# Replacements at the interface of a KdsC minibinder

The target is the bacterial enzyme 3-deoxy-D-manno-octulosonate 8-phosphate phosphatase, KdsC.

Target sequence: MISKTSIKLFITDVDGTLTDGGMYYTKDGEYMKKFNTRDAFGLRLLQDAGIHVAIITGEDSDIVRARAAKMGISKVFLGVSNKLPLVETLCSELNIGLNNVAYIGDDLNDLQVIQNVGLSFAVADAEPQIQSNAGITTLKNGGHGAVREAVNYVLNLKDS

Starting binder, the first template: QSDYLKFLLTNKEDGKRYIMEIENGFVWIDNADEDDDDEFVIVMPLKKFTLSMIEGYDIEELEN

Every structure and every effect on binding described here was predicted by computer, not measured.

## The binder's fourth strand and the loop before it

The first mutant combined D38T, E39L and F40L, and predicted affinity decreased. Binder Asp38 had hydrogen-bonded to target Asn36 and His144, whereas threonine found no lasting partner. Leu39 kept the backbone pairing with target Thr37 but gave up glutamate's side-chain hydrogen bond, and Leu40 lay against target Lys34 as phenylalanine had. The lost polar contacts may explain the decline.

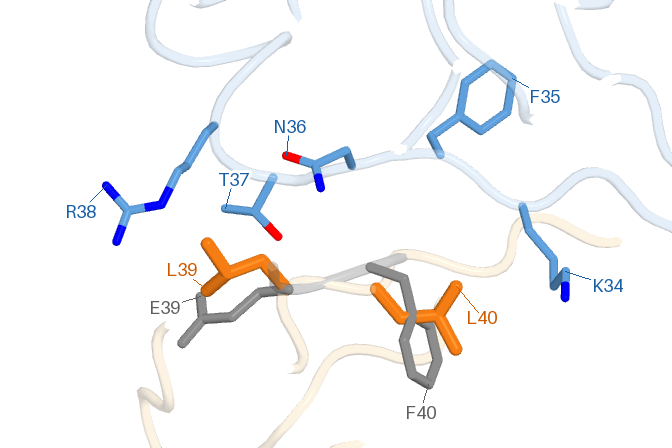
E39L and F40L beside target Lys34 to Arg38, with old side chains gray, new ones orange and target residues blue. These views use one predicted model apiece and draw its polar contacts as dashes; the description keeps to bonds found in a majority of the models.

E39I with F40W was predicted to be neutral, leaving the template unchanged. Ile39 preserved the backbone bonds to target Thr37, and Trp40 still met target Lys34. Glutamate's side-chain hydrogen bond therefore seemed dispensable.

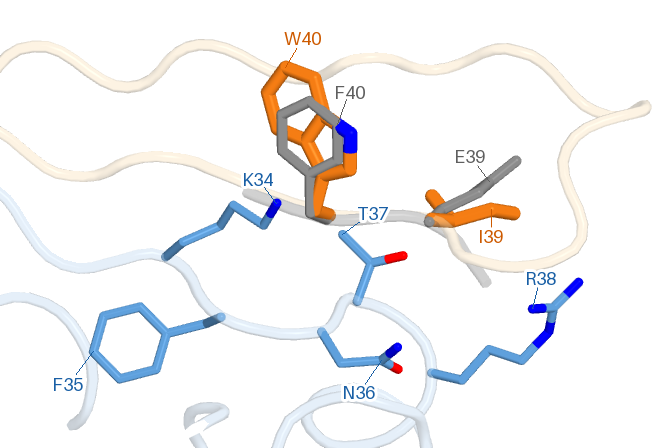
E39I and F40W beside target Lys34 to Arg38.

A mutant carrying D37E, V41M and M44F underperformed in silico. Lengthening binder Asp37 broke its salt bridge to target Arg38, although binder Glu39 took over that partner. Met41 kept its backbone pairing, but its side chain left target Phe35 and Thr37 for Arg67, while Phe44 stayed on target Met32. Valine, a good strand former, may fit position 41 better, though no replacement was tested alone.

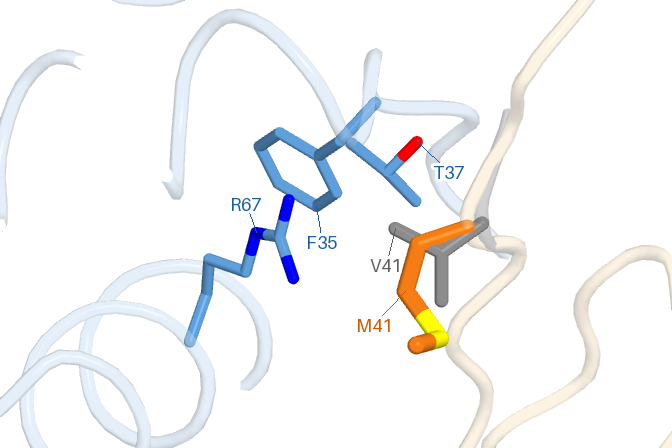
V41M with target Phe35, Thr37 and Arg67.

## The target's helix and the paired strands

F26A and D38N together brought a large predicted loss. Binder Phe26, on the third strand, had covered Asp62, Ile63 and Ala66 of a target helix, and alanine only grazed Ala66. Asn38 also lost aspartate's hydrogen bonds. Uncovering the helix probably mattered, since a methyl group cannot bury the surface that a ring does.

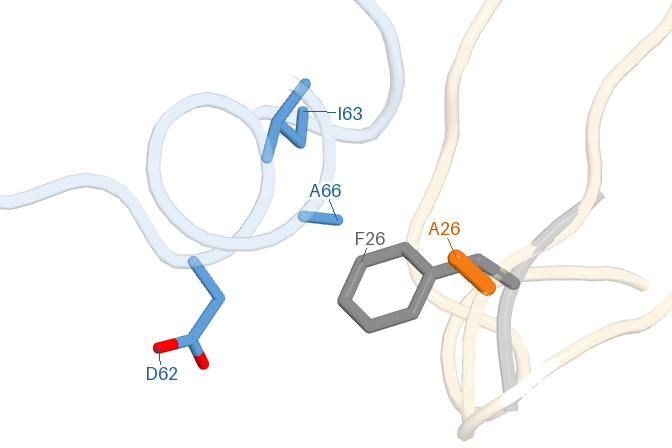
F26A with target Asp62, Ile63 and Ala66.

With I42M and P45V, computed binding held level, and the template stayed. Met42 touched target Met32 and Lys34 just as isoleucine had. Val45 retained proline's contacts with target Tyr31 and Ile63 and, having the amide hydrogen that proline lacks, added a backbone bond to Tyr31. That extra bond brought no evident benefit.

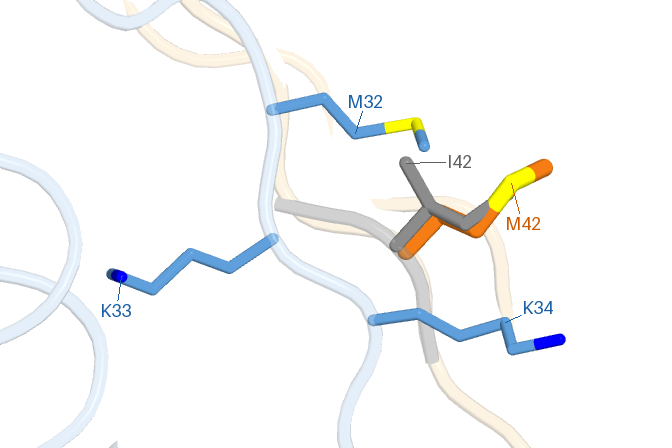
I42M with target Met32, Lys33 and Lys34.

Next came D30E with E39H, and predicted affinity increased. The binder's longer Glu30 just reached target Thr37, while His39 kept the backbone bonds to Thr37 and leaned on target Arg38. Elsewhere, binder Glu21 gained a salt bridge to target Lys70, and binder Asp38 lost its hydrogen bond to target His144. The new bridge may have contributed, but neither replacement could be credited separately. This mutant became the template.

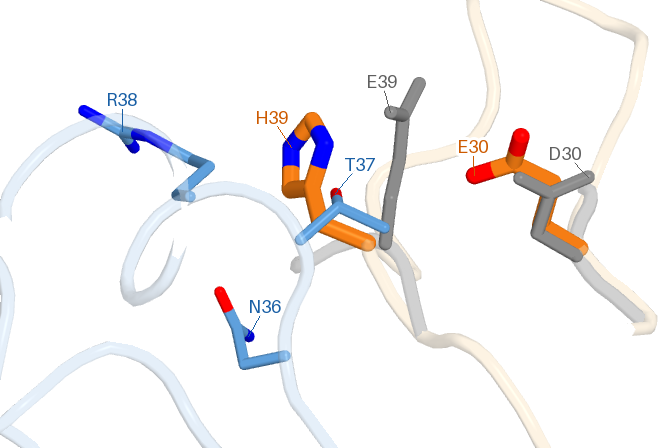
E39H and D30E beside target Asn36, Thr37 and Arg38.

Computed binding went down sharply for E21A with F26L. Ala21 could not form the salt bridge to target Lys70, and Leu26 merely brushed target Ala66, leaving Asp62 and Ile63. Leucine is hydrophobic too, so the helix may need the reach and flat face of a ring.

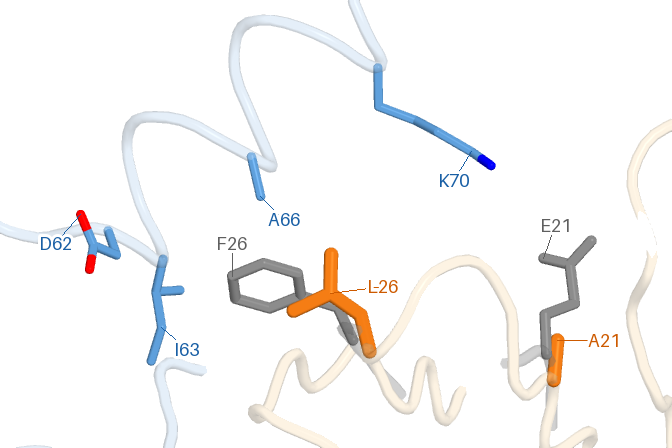
F26L and E21A with target Asp62, Ile63, Ala66 and Lys70.

The combination of F26K, V41S and K48L was predicted to be strongly deleterious. The complex could not be modelled reliably, so the new contacts were unknown. The mutant had given up the ring on the helix, the valine against target Phe35 and Thr37, and a lysine that hydrogen-bonded to the backbone of target Glu30. Any of these could have contributed.

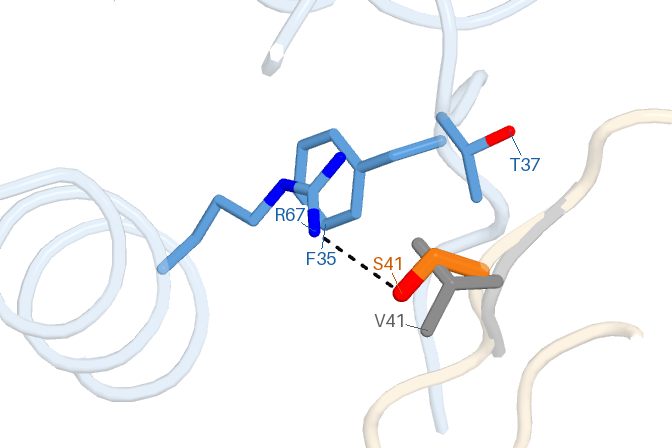
V41S with target Phe35, Thr37 and Arg67.

I42D with M44S made little difference to predicted affinity and was not kept. Asp42 still touched target Met32 and formed a salt bridge with target Lys34. Ser44 traded methionine's contact with Met32 for a hydrogen bond to the backbone of target Tyr31. Polar interactions apparently compensated for the reduced hydrophobic surface.

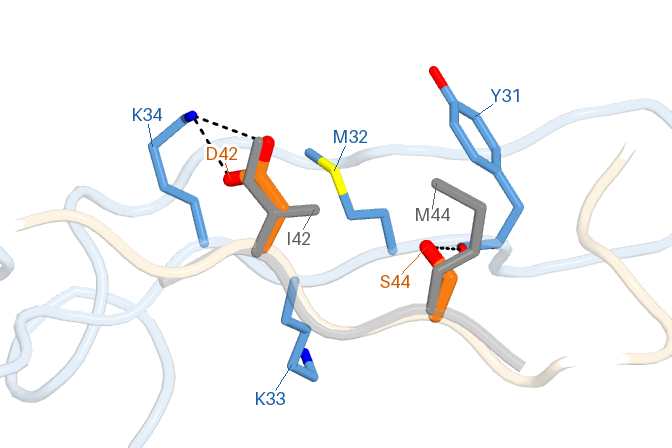
I42D and M44S beside target Tyr31 to Lys34.

## The target's Tyr31 loop and the binder's third strand

Pairing W28F with K48V was also neutral in silico, and the template stood. Binder Phe28 remained on target Ala66 and Lys70 but lacked tryptophan's contact with Arg67. Val48, in the loop after the fourth strand, lost lysine's hydrogen bond yet still touched target Tyr31. The retained contacts seemed sufficient.

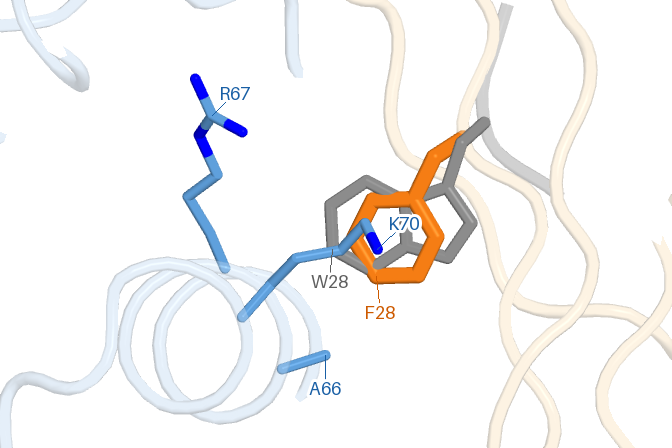
W28F with target Ala66, Arg67 and Lys70.

F26L, F40L and K48F gave a predicted loss. Leu26 again only skimmed target Ala66, and binder Pro45 lost contact with target Ile63. Leu40 stayed against target Lys34, while Phe48 lay on target Asp28 and Tyr31 without a hydrogen bond. Poorer coverage of the helix was the likeliest cause, as with the earlier replacements of Phe26.

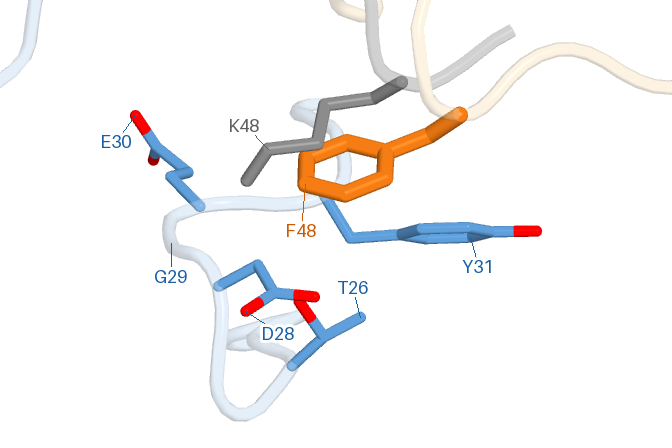
K48F beside target Thr26 and Asp28 to Tyr31.

The mutant with W28F, F40N and K48Y outperformed the template in silico and replaced it. Tyr48 rested on target Tyr31 and hydrogen-bonded to the backbone of target Asp28, a dual role suited to a ring bearing a hydroxyl. Asn40 maintained contact with target Lys34. Phe28 again let go of target Arg67, which binder Val41 now touched. Because W28F had also appeared in a neutral mutant, the gain more plausibly involved position 40 or 48.

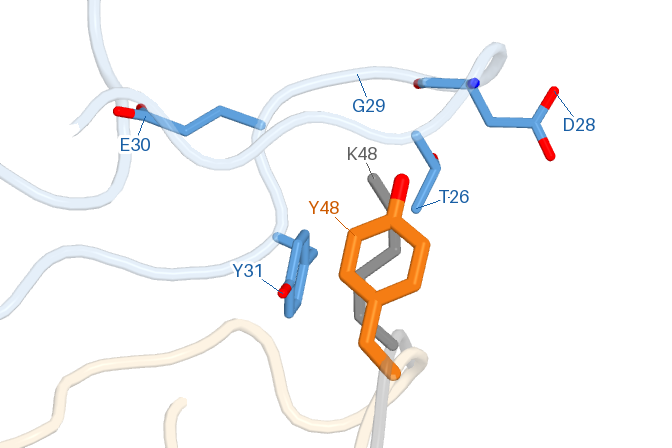
K48Y beside target Thr26 and Asp28 to Tyr31.

Computed binding went up with K16L, N31P and D36S, and all three passed into the template. Binder positions 16 and 36 had no persistent target contact before or after. Pro31, on the third strand, lightly touched target Thr37, and binder Met44 gained contact with target Tyr31. These small shifts did not clearly explain the result, which may have reflected the binder's own conformation.

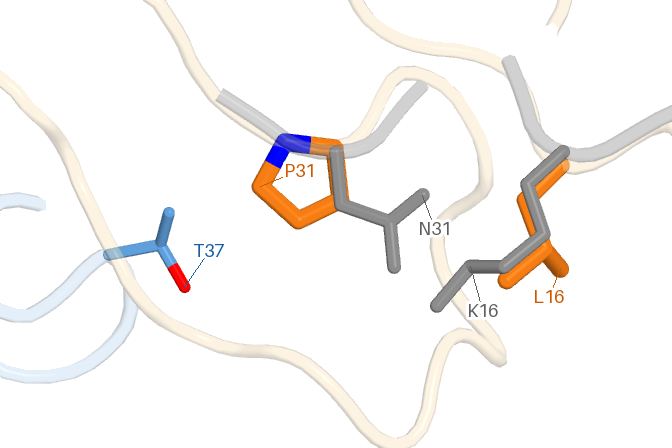
N31P and K16L, with target Thr37.

## The rim of the interface

S2P, N24G and I42L left predicted affinity essentially unchanged and were not carried forward. Binder loop positions 2 and 24 did not engage the target in either form. Leu42 met target Met32 and Lys34 as isoleucine had, further evidence that this position was tolerant.

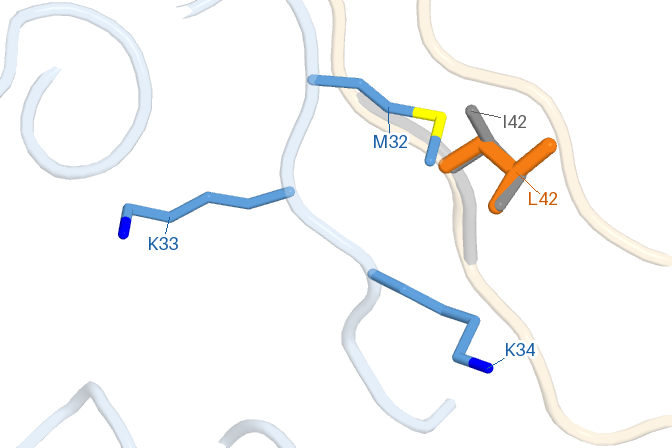
I42L with target Met32, Lys33 and Lys34.

For E21S with Y48V, computed binding went down. The short, uncharged Ser21 made only a faint contact with target Lys70 in place of the salt bridge. Val48 still touched target Tyr31, but binder Met44 no longer did, and binder Glu30 left target Thr37. Valine at 48 had been tolerated earlier, which pointed toward the lost bridge, though the smaller side chain may also have counted.

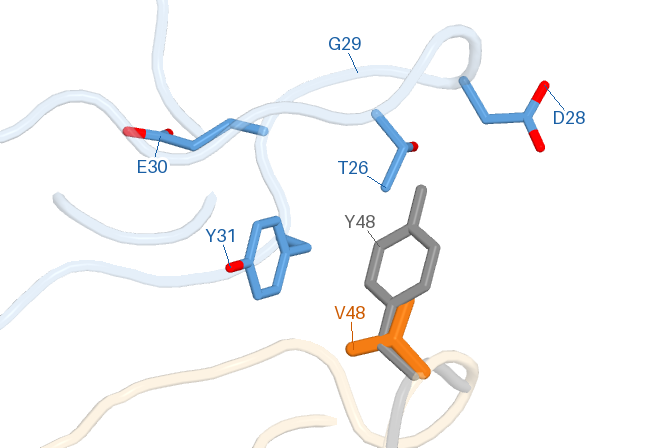
Y48V beside target Thr26 and Asp28 to Tyr31.

The mutant bearing E23Q, P31I and M44F was predicted to be deleterious. Gln23, on the binder's second strand, kept glutamate's shape without its charge and lost the salt bridge to target Lys70. Ile31 made no lasting contact. Phe44 touched target Met32 but not Tyr31, and binder Ile42 came away from target Lys34. Both the missing charge and the rigid ring at 44 were plausible causes.

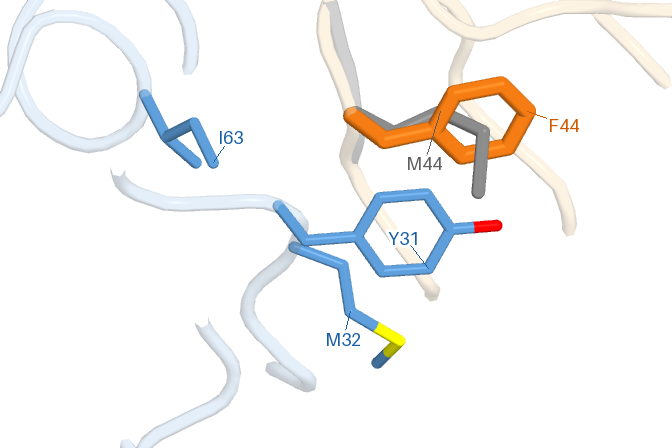
M44F with target Tyr31, Met32 and Ile63.

## The resulting complex

The best design carried K16L, W28F, D30E, N31P, D36S, E39H, F40N and K48Y. Its predicted binding was far better than that of the starting binder, and its interface was modelled with confidence.

Final sequence: QSDYLKFLLTNKEDGLRYIMEIENGFVFIEPADEDSDDHNVIVMPLKYFTLSMIEGYDIEELEN

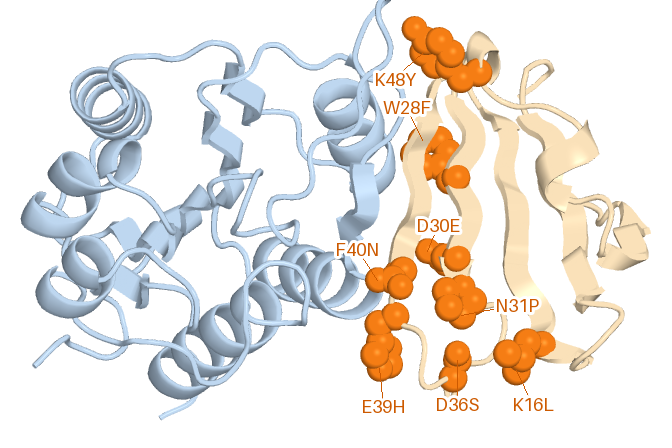
The whole final complex, with the target pale blue, the binder pale orange and side chains that differ from the start as orange spheres.

## What the target wants from a binder

The predictions favored a binder that pairs its backbone with the target's exposed strand, joining binder His39, Val41 and Val43 to target Thr37, Phe35 and Lys33. The two valines also supplied compact hydrophobic contacts with Phe35, and mutants with methionine or serine at 41 fared worse.

Against the target's helix, the predictions favored phenylalanine at binder position 26, covering Asp62, Ile63 and Ala66. Every mutant with alanine, leucine or lysine there lost predicted affinity. Either phenylalanine or tryptophan served at 28. Glutamates at 21 and 23 suited target Lys70, and removing either charge accompanied a predicted loss, always alongside other replacements.

Around target Tyr31, the favored arrangement was binder Met44, Pro45 and Tyr48, although serine at 44 and valine at 45 were tolerated. Positions 40 and 42, beside target Lys34, accepted both polar and hydrophobic side chains. The changes to avoid, on these predictions, were removing the ring at 26, neutralizing the acids facing Lys70 and, less certainly, placing phenylalanine at 44 or giving up Asp38.